# Designing a minibinder against RaiA

Target, the ribosome-associated translation inhibitor RaiA from a Dependentiae bacterium: MQKRIVYKGMESTPVLEEFANKHLEKVEKLLDPQRTPIVIDLVLENAAVHSHHKVTLSLKTPEYNLIASHEGPEMYQEIDRVTDKMVREIRRAKERLDSIHKGKNDN

Starting binder, 94 residues: SEEELFELMEEVGKLILEVIQKEDKGSGDSGSEKAAKADKLYKRFKKAFKSKSEKAIEKFFEEEMSKFVTPKTKKKLKKLEKKLIKFIKKKKKQ

The site on RaiA combines helical residues Pro14, Val15, Leu16, Glu18, Phe19, Lys22, His23, Tyr76, Gln77 and Asp80 with loop residues Thr13 and Glu74. All structures and outcomes here are computed predictions, not laboratory measurements. Below, residues belong to the binder unless assigned to the target.

## E10D, K14F, S32T

Problem: What comes of E10D and K14F in helix 1, with S32T in helix 2?

Solution: The variant scores far below the starting design, which remains the running best. Originally, Glu10 grazes target Pro14, Lys14 lies against target Glu18, and Ser32 meets target Tyr76. The variant cannot be placed reliably, though losing a positive charge beside an acid may contribute.

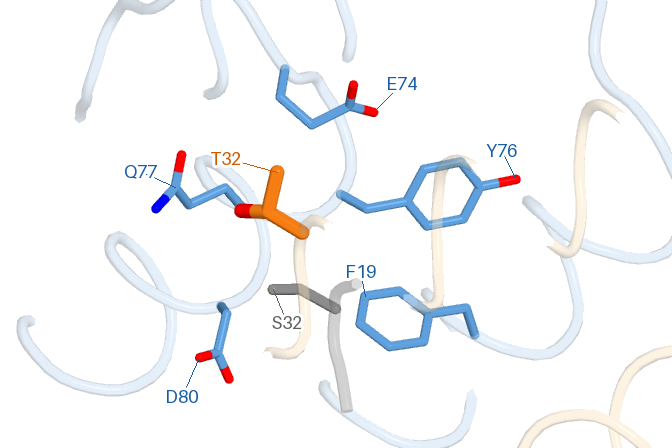
S32T overlaid on the earlier pose near target Tyr76 and Gln77, with the old side chain gray, the new orange and target residues blue. In every panel, a dashed line is a polar contact in that particular model; only those that persist from model to model count as bonds in the text.

## M9L, Q21L, S32A, D39L

Problem: How do the nonpolar replacements M9L, Q21L, S32A and D39L fare?

Solution: The modelled interaction gets weaker, and its geometry is uncertain. Leucine cannot reproduce Asp39's hydrogen bonds to target Thr13 and Tyr76. That is a plausible cost, but four simultaneous mutations obscure the cause.

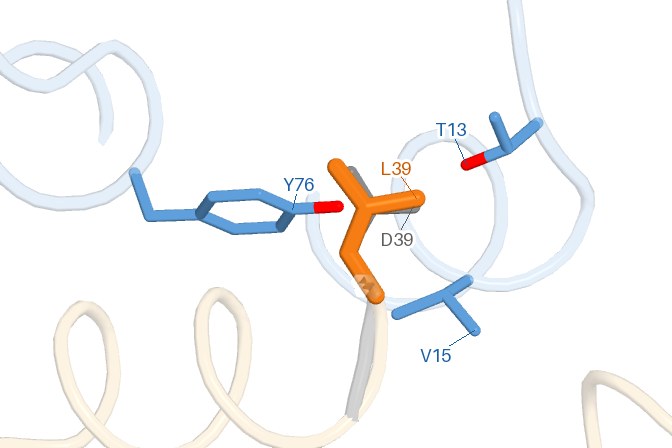
D39L overlaid on the earlier pose beside target Thr13, Val15 and Tyr76.

## Y42V

Problem: What happens when Y42V puts a small, branched side chain into helix 2?

Solution: The result is far inferior by the score. Tyr42 covers target Thr13, Pro14 and Val15, and without it no dependable arrangement emerges. Valine is hydrophobic but probably too short to span this patch.

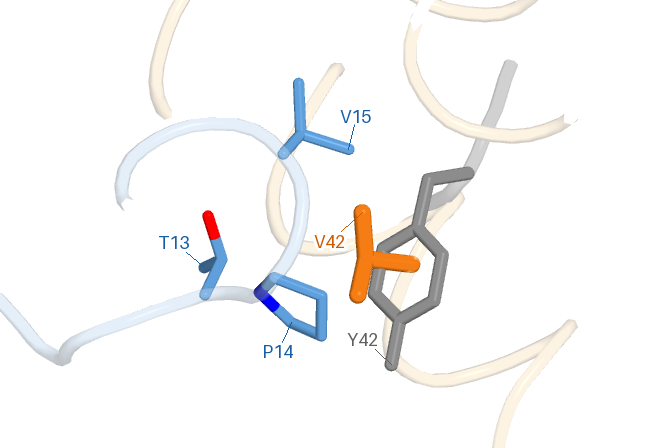
Y42V beside target Thr13, Pro14 and Val15.

## V19E

Problem: Does adding an acid to helix 1 through V19E matter?

Solution: The variant scores about level with the running best and is not kept. Neither valine nor glutamate has a lasting contact with the target here.

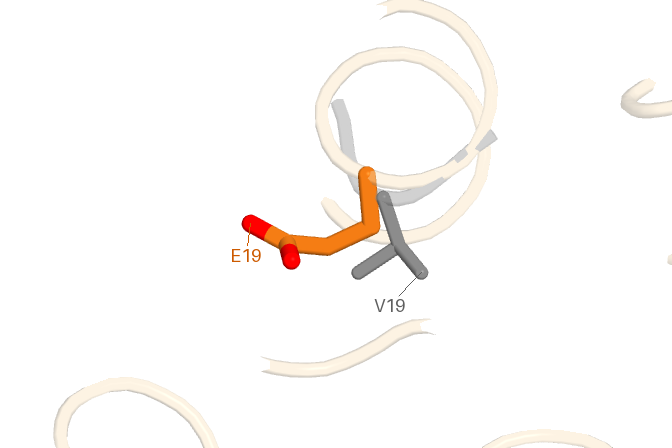
V19E, with no target residue close enough to draw.

## Y42Q

Problem: How does the polar, flexible replacement Y42Q compare?

Solution: It scores far below the running best. Tyrosine's fit against target Thr13, Pro14 and Val15 gives way to an uncertain placement. Since neither valine nor glutamine substitutes, the broad aromatic ring seems important, and such rings often stack well on proline.

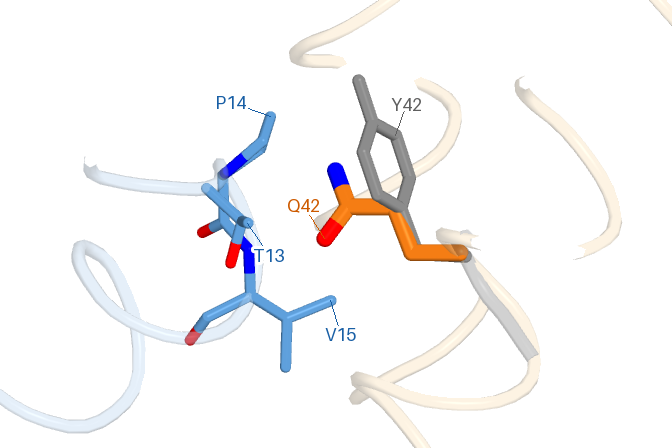
Y42Q overlaid on the earlier pose near target Thr13, Pro14 and Val15.

## L17Y, S32L, A35V, Y42L

Problem: What follows from L17Y in helix 1 plus S32L, A35V and Y42L in helix 2?

Solution: The modelled interaction gets much weaker, with no trustworthy pose. In the running best, Leu17 nestles among target Val15, Glu18 and Phe19, and Ala35 sits against target Phe19 and Tyr76. Larger replacements may crowd these spots, although losing Tyr42 could suffice.

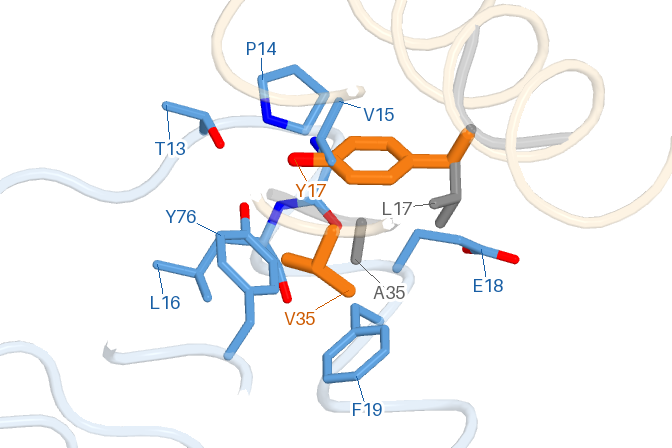
L17Y and A35V overlaid on the earlier pose around target Val15, Glu18, Phe19 and Tyr76.

## G31S

Problem: What does G31S do early in helix 2?

Solution: It scores above the running best and replaces it. Both glycine and serine only brush target Phe19, so contacts do not explain the gain. Serine's less flexible backbone might steady the helix.

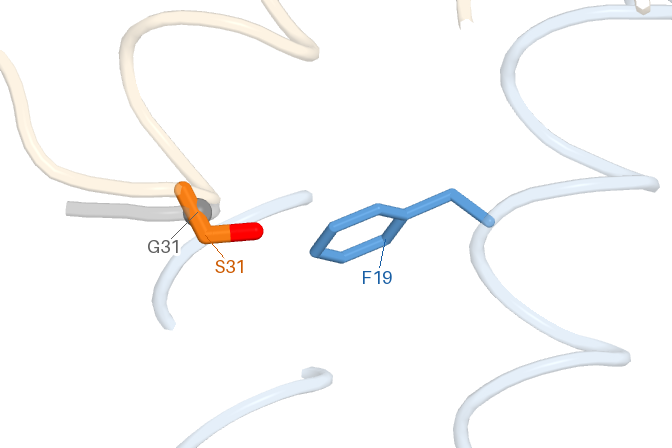
G31S near target Phe19.

## E7K, E18D, S32A

Problem: With Ser31 in place, how do E7K, E18D and S32A perform?

Solution: The modelled interaction gets stronger, and all three carry forward. Ala32 keeps serine's contact with target Tyr76 and adds target Gln77, while positions 7 and 18 in helix 1 stay off the interface. A helix-favoring methyl group may suit this spot, but its contribution is not isolated.

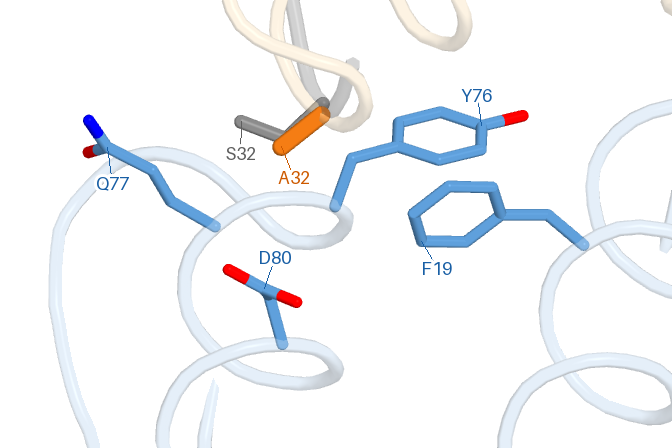
S32A among target Phe19, Tyr76, Gln77 and Asp80.

## G13M, L17H, A35E, D39E

Problem: What is the effect of G13M, L17H, A35E and D39E across the first two helices?

Solution: The variant is far inferior by the score and has no reliable placement. Methionine adds bulk where Gly13 skims target Pro14 and Val15, while His17 and Glu35 replace nonpolar neighbors of target Phe19. Crowding or burial of polar groups could be responsible.

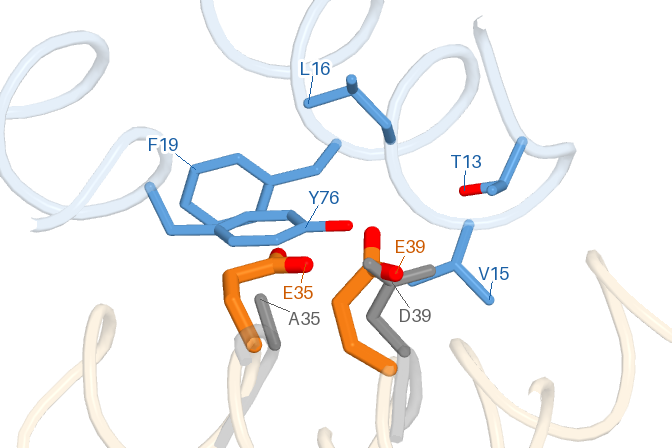
D39E and A35E overlaid on the earlier pose near target Thr13, Phe19 and Tyr76.

## D39E

Problem: What does D39E do alone?

Solution: The modelled interaction is essentially unchanged, so Asp39 stays. In the running best, aspartate hydrogen-bonds only to target Thr13. The longer glutamate also bonds to target Tyr76, but shifts some packing from target Val15 to Thr13. By itself, it is unlikely to explain the previous drop.

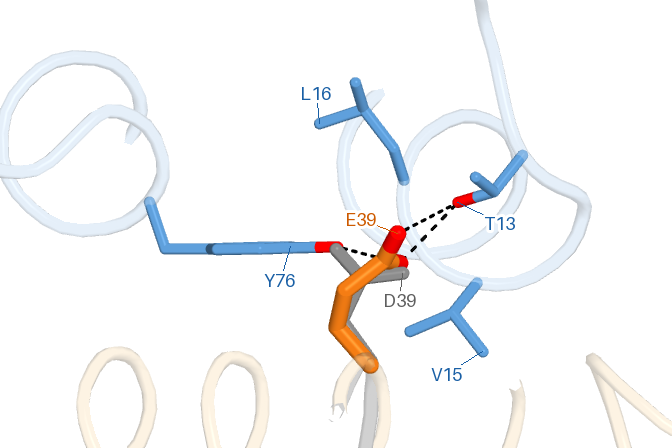
D39E beside target Thr13, Val15, Leu16 and Tyr76.

## E33Q, A36V, D39E, K43Q

Problem: How does D39E fare alongside E33Q, A36V and K43Q, all in helix 2?

Solution: The combination is superior by the score and becomes the running best. Val36 rests against target Glu74 and Tyr76, which alanine hardly reaches. Glu39 hydrogen-bonds to target Thr13 and Tyr76 and packs against both and target Val15, while Tyr42 leaves target Thr13. Position 33 remains out of contact and position 43 marginal. Valine's extra reach plausibly helps, though it is never tested alone.

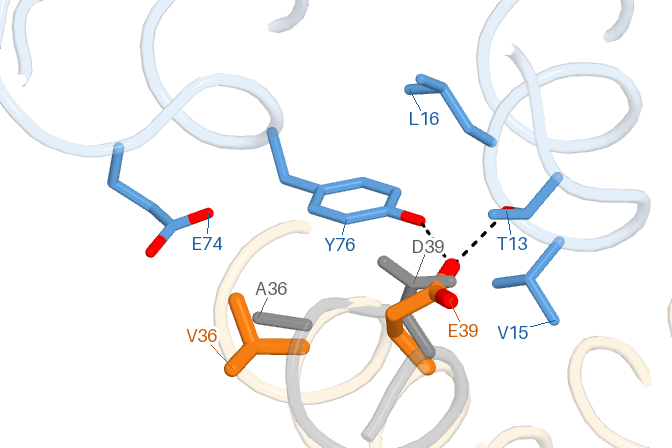
D39E and A36V with target Thr13, Val15, Glu74 and Tyr76.

## E10Y, S31L, V36Q, E39D

Problem: Where do E10Y, S31L, V36Q and the reversal E39D lead?

Solution: The variant scores below the running best. Tyr10 gains contact with target Pro14, Glu17 and Glu18, hydrogen-bonding to the last, and Asp39 retains glutamate's partners. Leu31 still only grazes target Phe19, and Gln36 loses target Glu74. That loss may matter, and the added contacts evidently do not guarantee a gain.

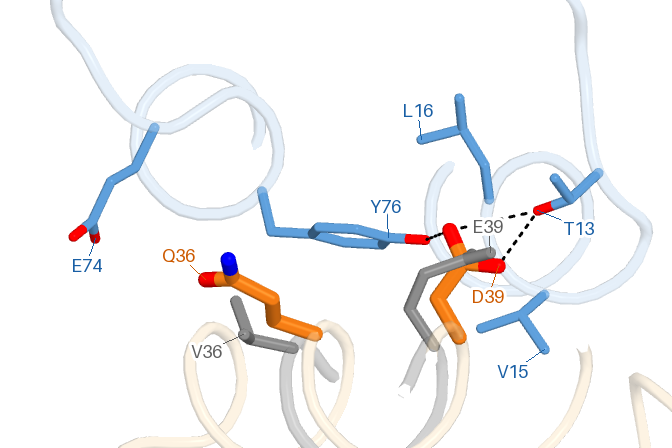
E39D and V36Q with target Thr13, Val15, Glu74 and Tyr76.

## M9F, E10M, A35S

Problem: What results from M9F and E10M in helix 1 together with A35S?

Solution: The modelled interaction gets much weaker. Phe9 stays peripheral and Met10 meets target Pro14 and Glu17. Ser35 keeps alanine's neighbors, target Phe19 and Tyr76, but a hydroxyl may be poorly accommodated between those rings. Val36 also loses target Tyr76, and Asp18 approaches target Glu18, suggesting charge repulsion.

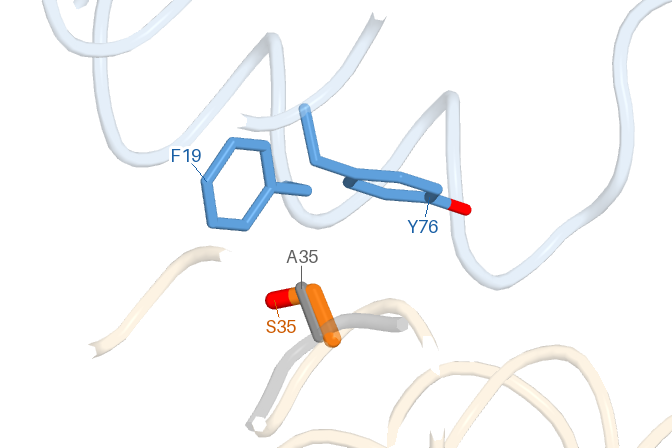
A35S beside target Phe19 and Tyr76.

## T70S

Problem: How does the design respond to the loop mutation T70S?

Solution: It scores about the same, and Thr70 is retained. Neither side chain steadily touches RaiA. Ala32 loses its contact with target Gln77 at no apparent cost.

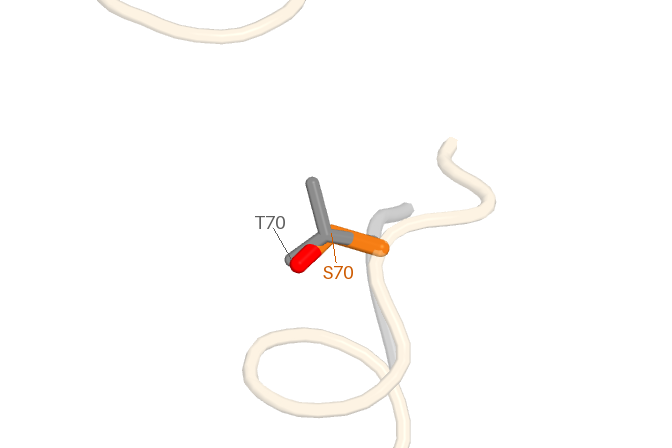
T70S, with no target residue within drawing range.

## E10K, E23A, A35G, L84A

Problem: What happens with E10K and E23A in helix 1, A35G in helix 2 and L84A in helix 4?

Solution: The modelled interaction gets stronger, giving a new running best. Gly35 only skims target Val15, Phe19 and Tyr76, but hydrogen bonds appear from Gln21 to target Lys22, and from Ser31 and the Ala32 backbone to target Asp80. Position 10 remains marginal, and positions 23 and 84 make no steady contact. Removing the methyl at 35 may let the helices settle closer to RaiA, though credit belongs to the whole set.

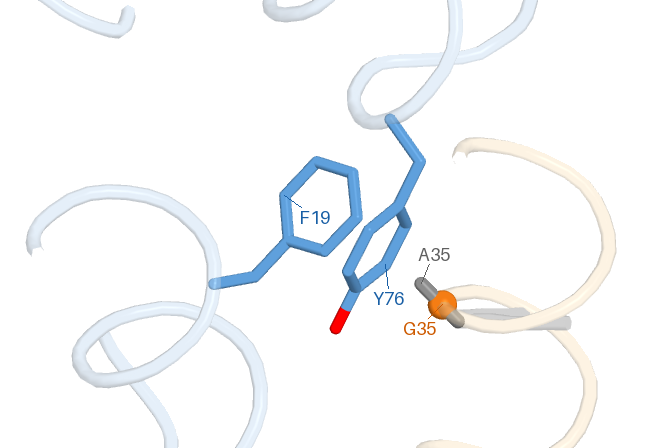
A35G beside target Phe19 and Tyr76.

## K10P, L17Q, Y42D

Problem: How do K10P, L17Q and Y42D compare with that design?

Solution: They score far below it. Pro10 meets target Pro14, and Gln17 keeps leucine's neighbors while bonding to the backbone of target Val15. However, Asp42 lacks tyrosine's contact with target Pro14, and the bonds to target Lys22 and Asp80 vanish. Losing the ring probably hurts again, and proline may distort helix 1.

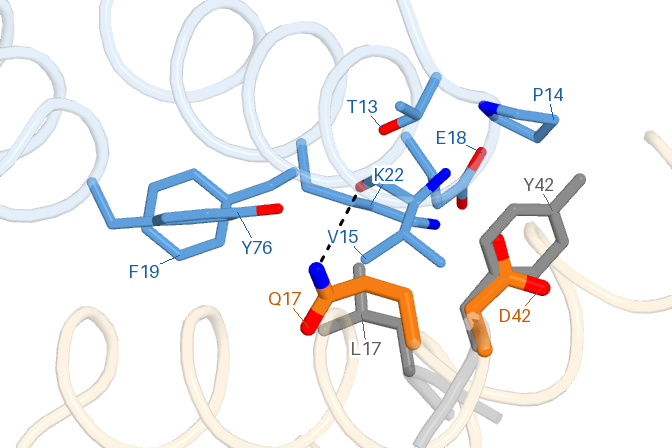
L17Q and Y42D near target Pro14, Val15, Glu18 and Phe19.

## Q21E

Problem: What does turning an amide into an acid with Q21E do in helix 1?

Solution: The variant roughly ties with the running best, so Gln21 remains. Its hydrogen bond to target Lys22 becomes a salt bridge in the variant, but Ser31 and Ala32 lose their bonds to target Asp80. The changes may offset each other.

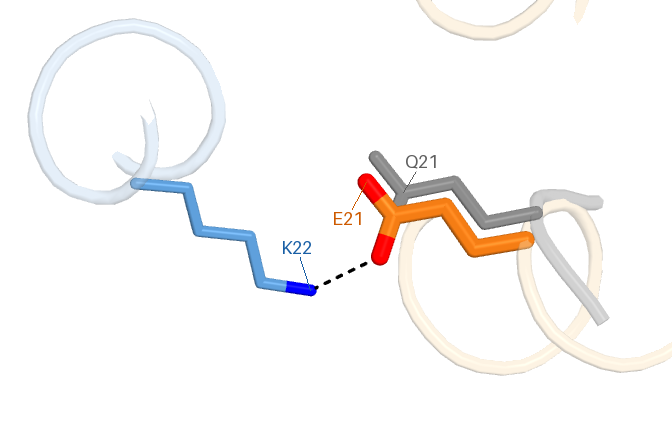
Q21E beside target Lys22.

## The overall best design

The variant that adds E10K, E23A, A35G and L84A is the best overall and scores far above the start. It also carries G31S, E7K, E18D, S32A, E33Q, A36V, D39E and K43Q.

Final sequence: SEEELFKLMKEVGKLILDVIQKADKGSGDSSAQKGVKAEKLYQRFKKAFKSKSEKAIEKFFEEEMSKFVTPKTKKKLKKLEKKAIKFIKKKKKQ

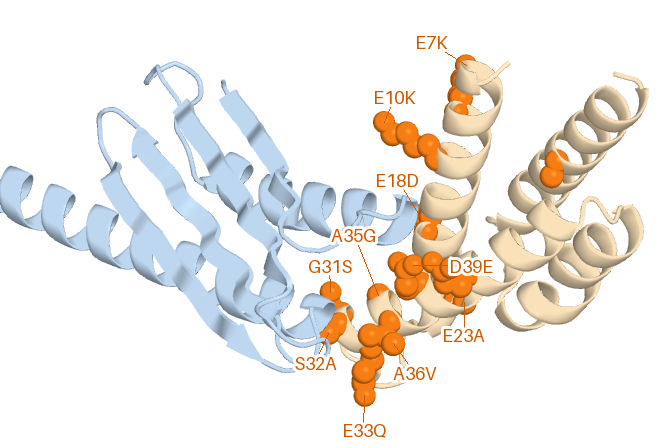
The final complex, with the target pale blue, the binder pale orange and side chains that differ from the start as orange spheres.

## What RaiA wants from a binder

The predictions favor two helices with nonpolar contacts bordered by hydrogen bonds. The clearest preference is for tyrosine at 42, over target Pro14 and Val15. On helix 1, Leu17 supplies a hydrophobic contact with target Glu18 and Phe19, Lys14 lies along target Glu18, and glutamine or glutamate at 21 pairs with target Lys22.

On helix 2, the favored design has small residues at 31, 32 and 35, with Ser31 and the Ala32 backbone bonding to target Asp80. A compact, nonpolar Val36 meets target Glu74 and Tyr76, and an acid at 39 bonds to target Thr13 and Tyr76.

The predictions argue most directly against removing the ring at 42. More tentatively, because these mutations come in combinations, they disfavor anything larger than alanine at 35, polar or aromatic replacements for Leu17, and a nonpolar residue at 39.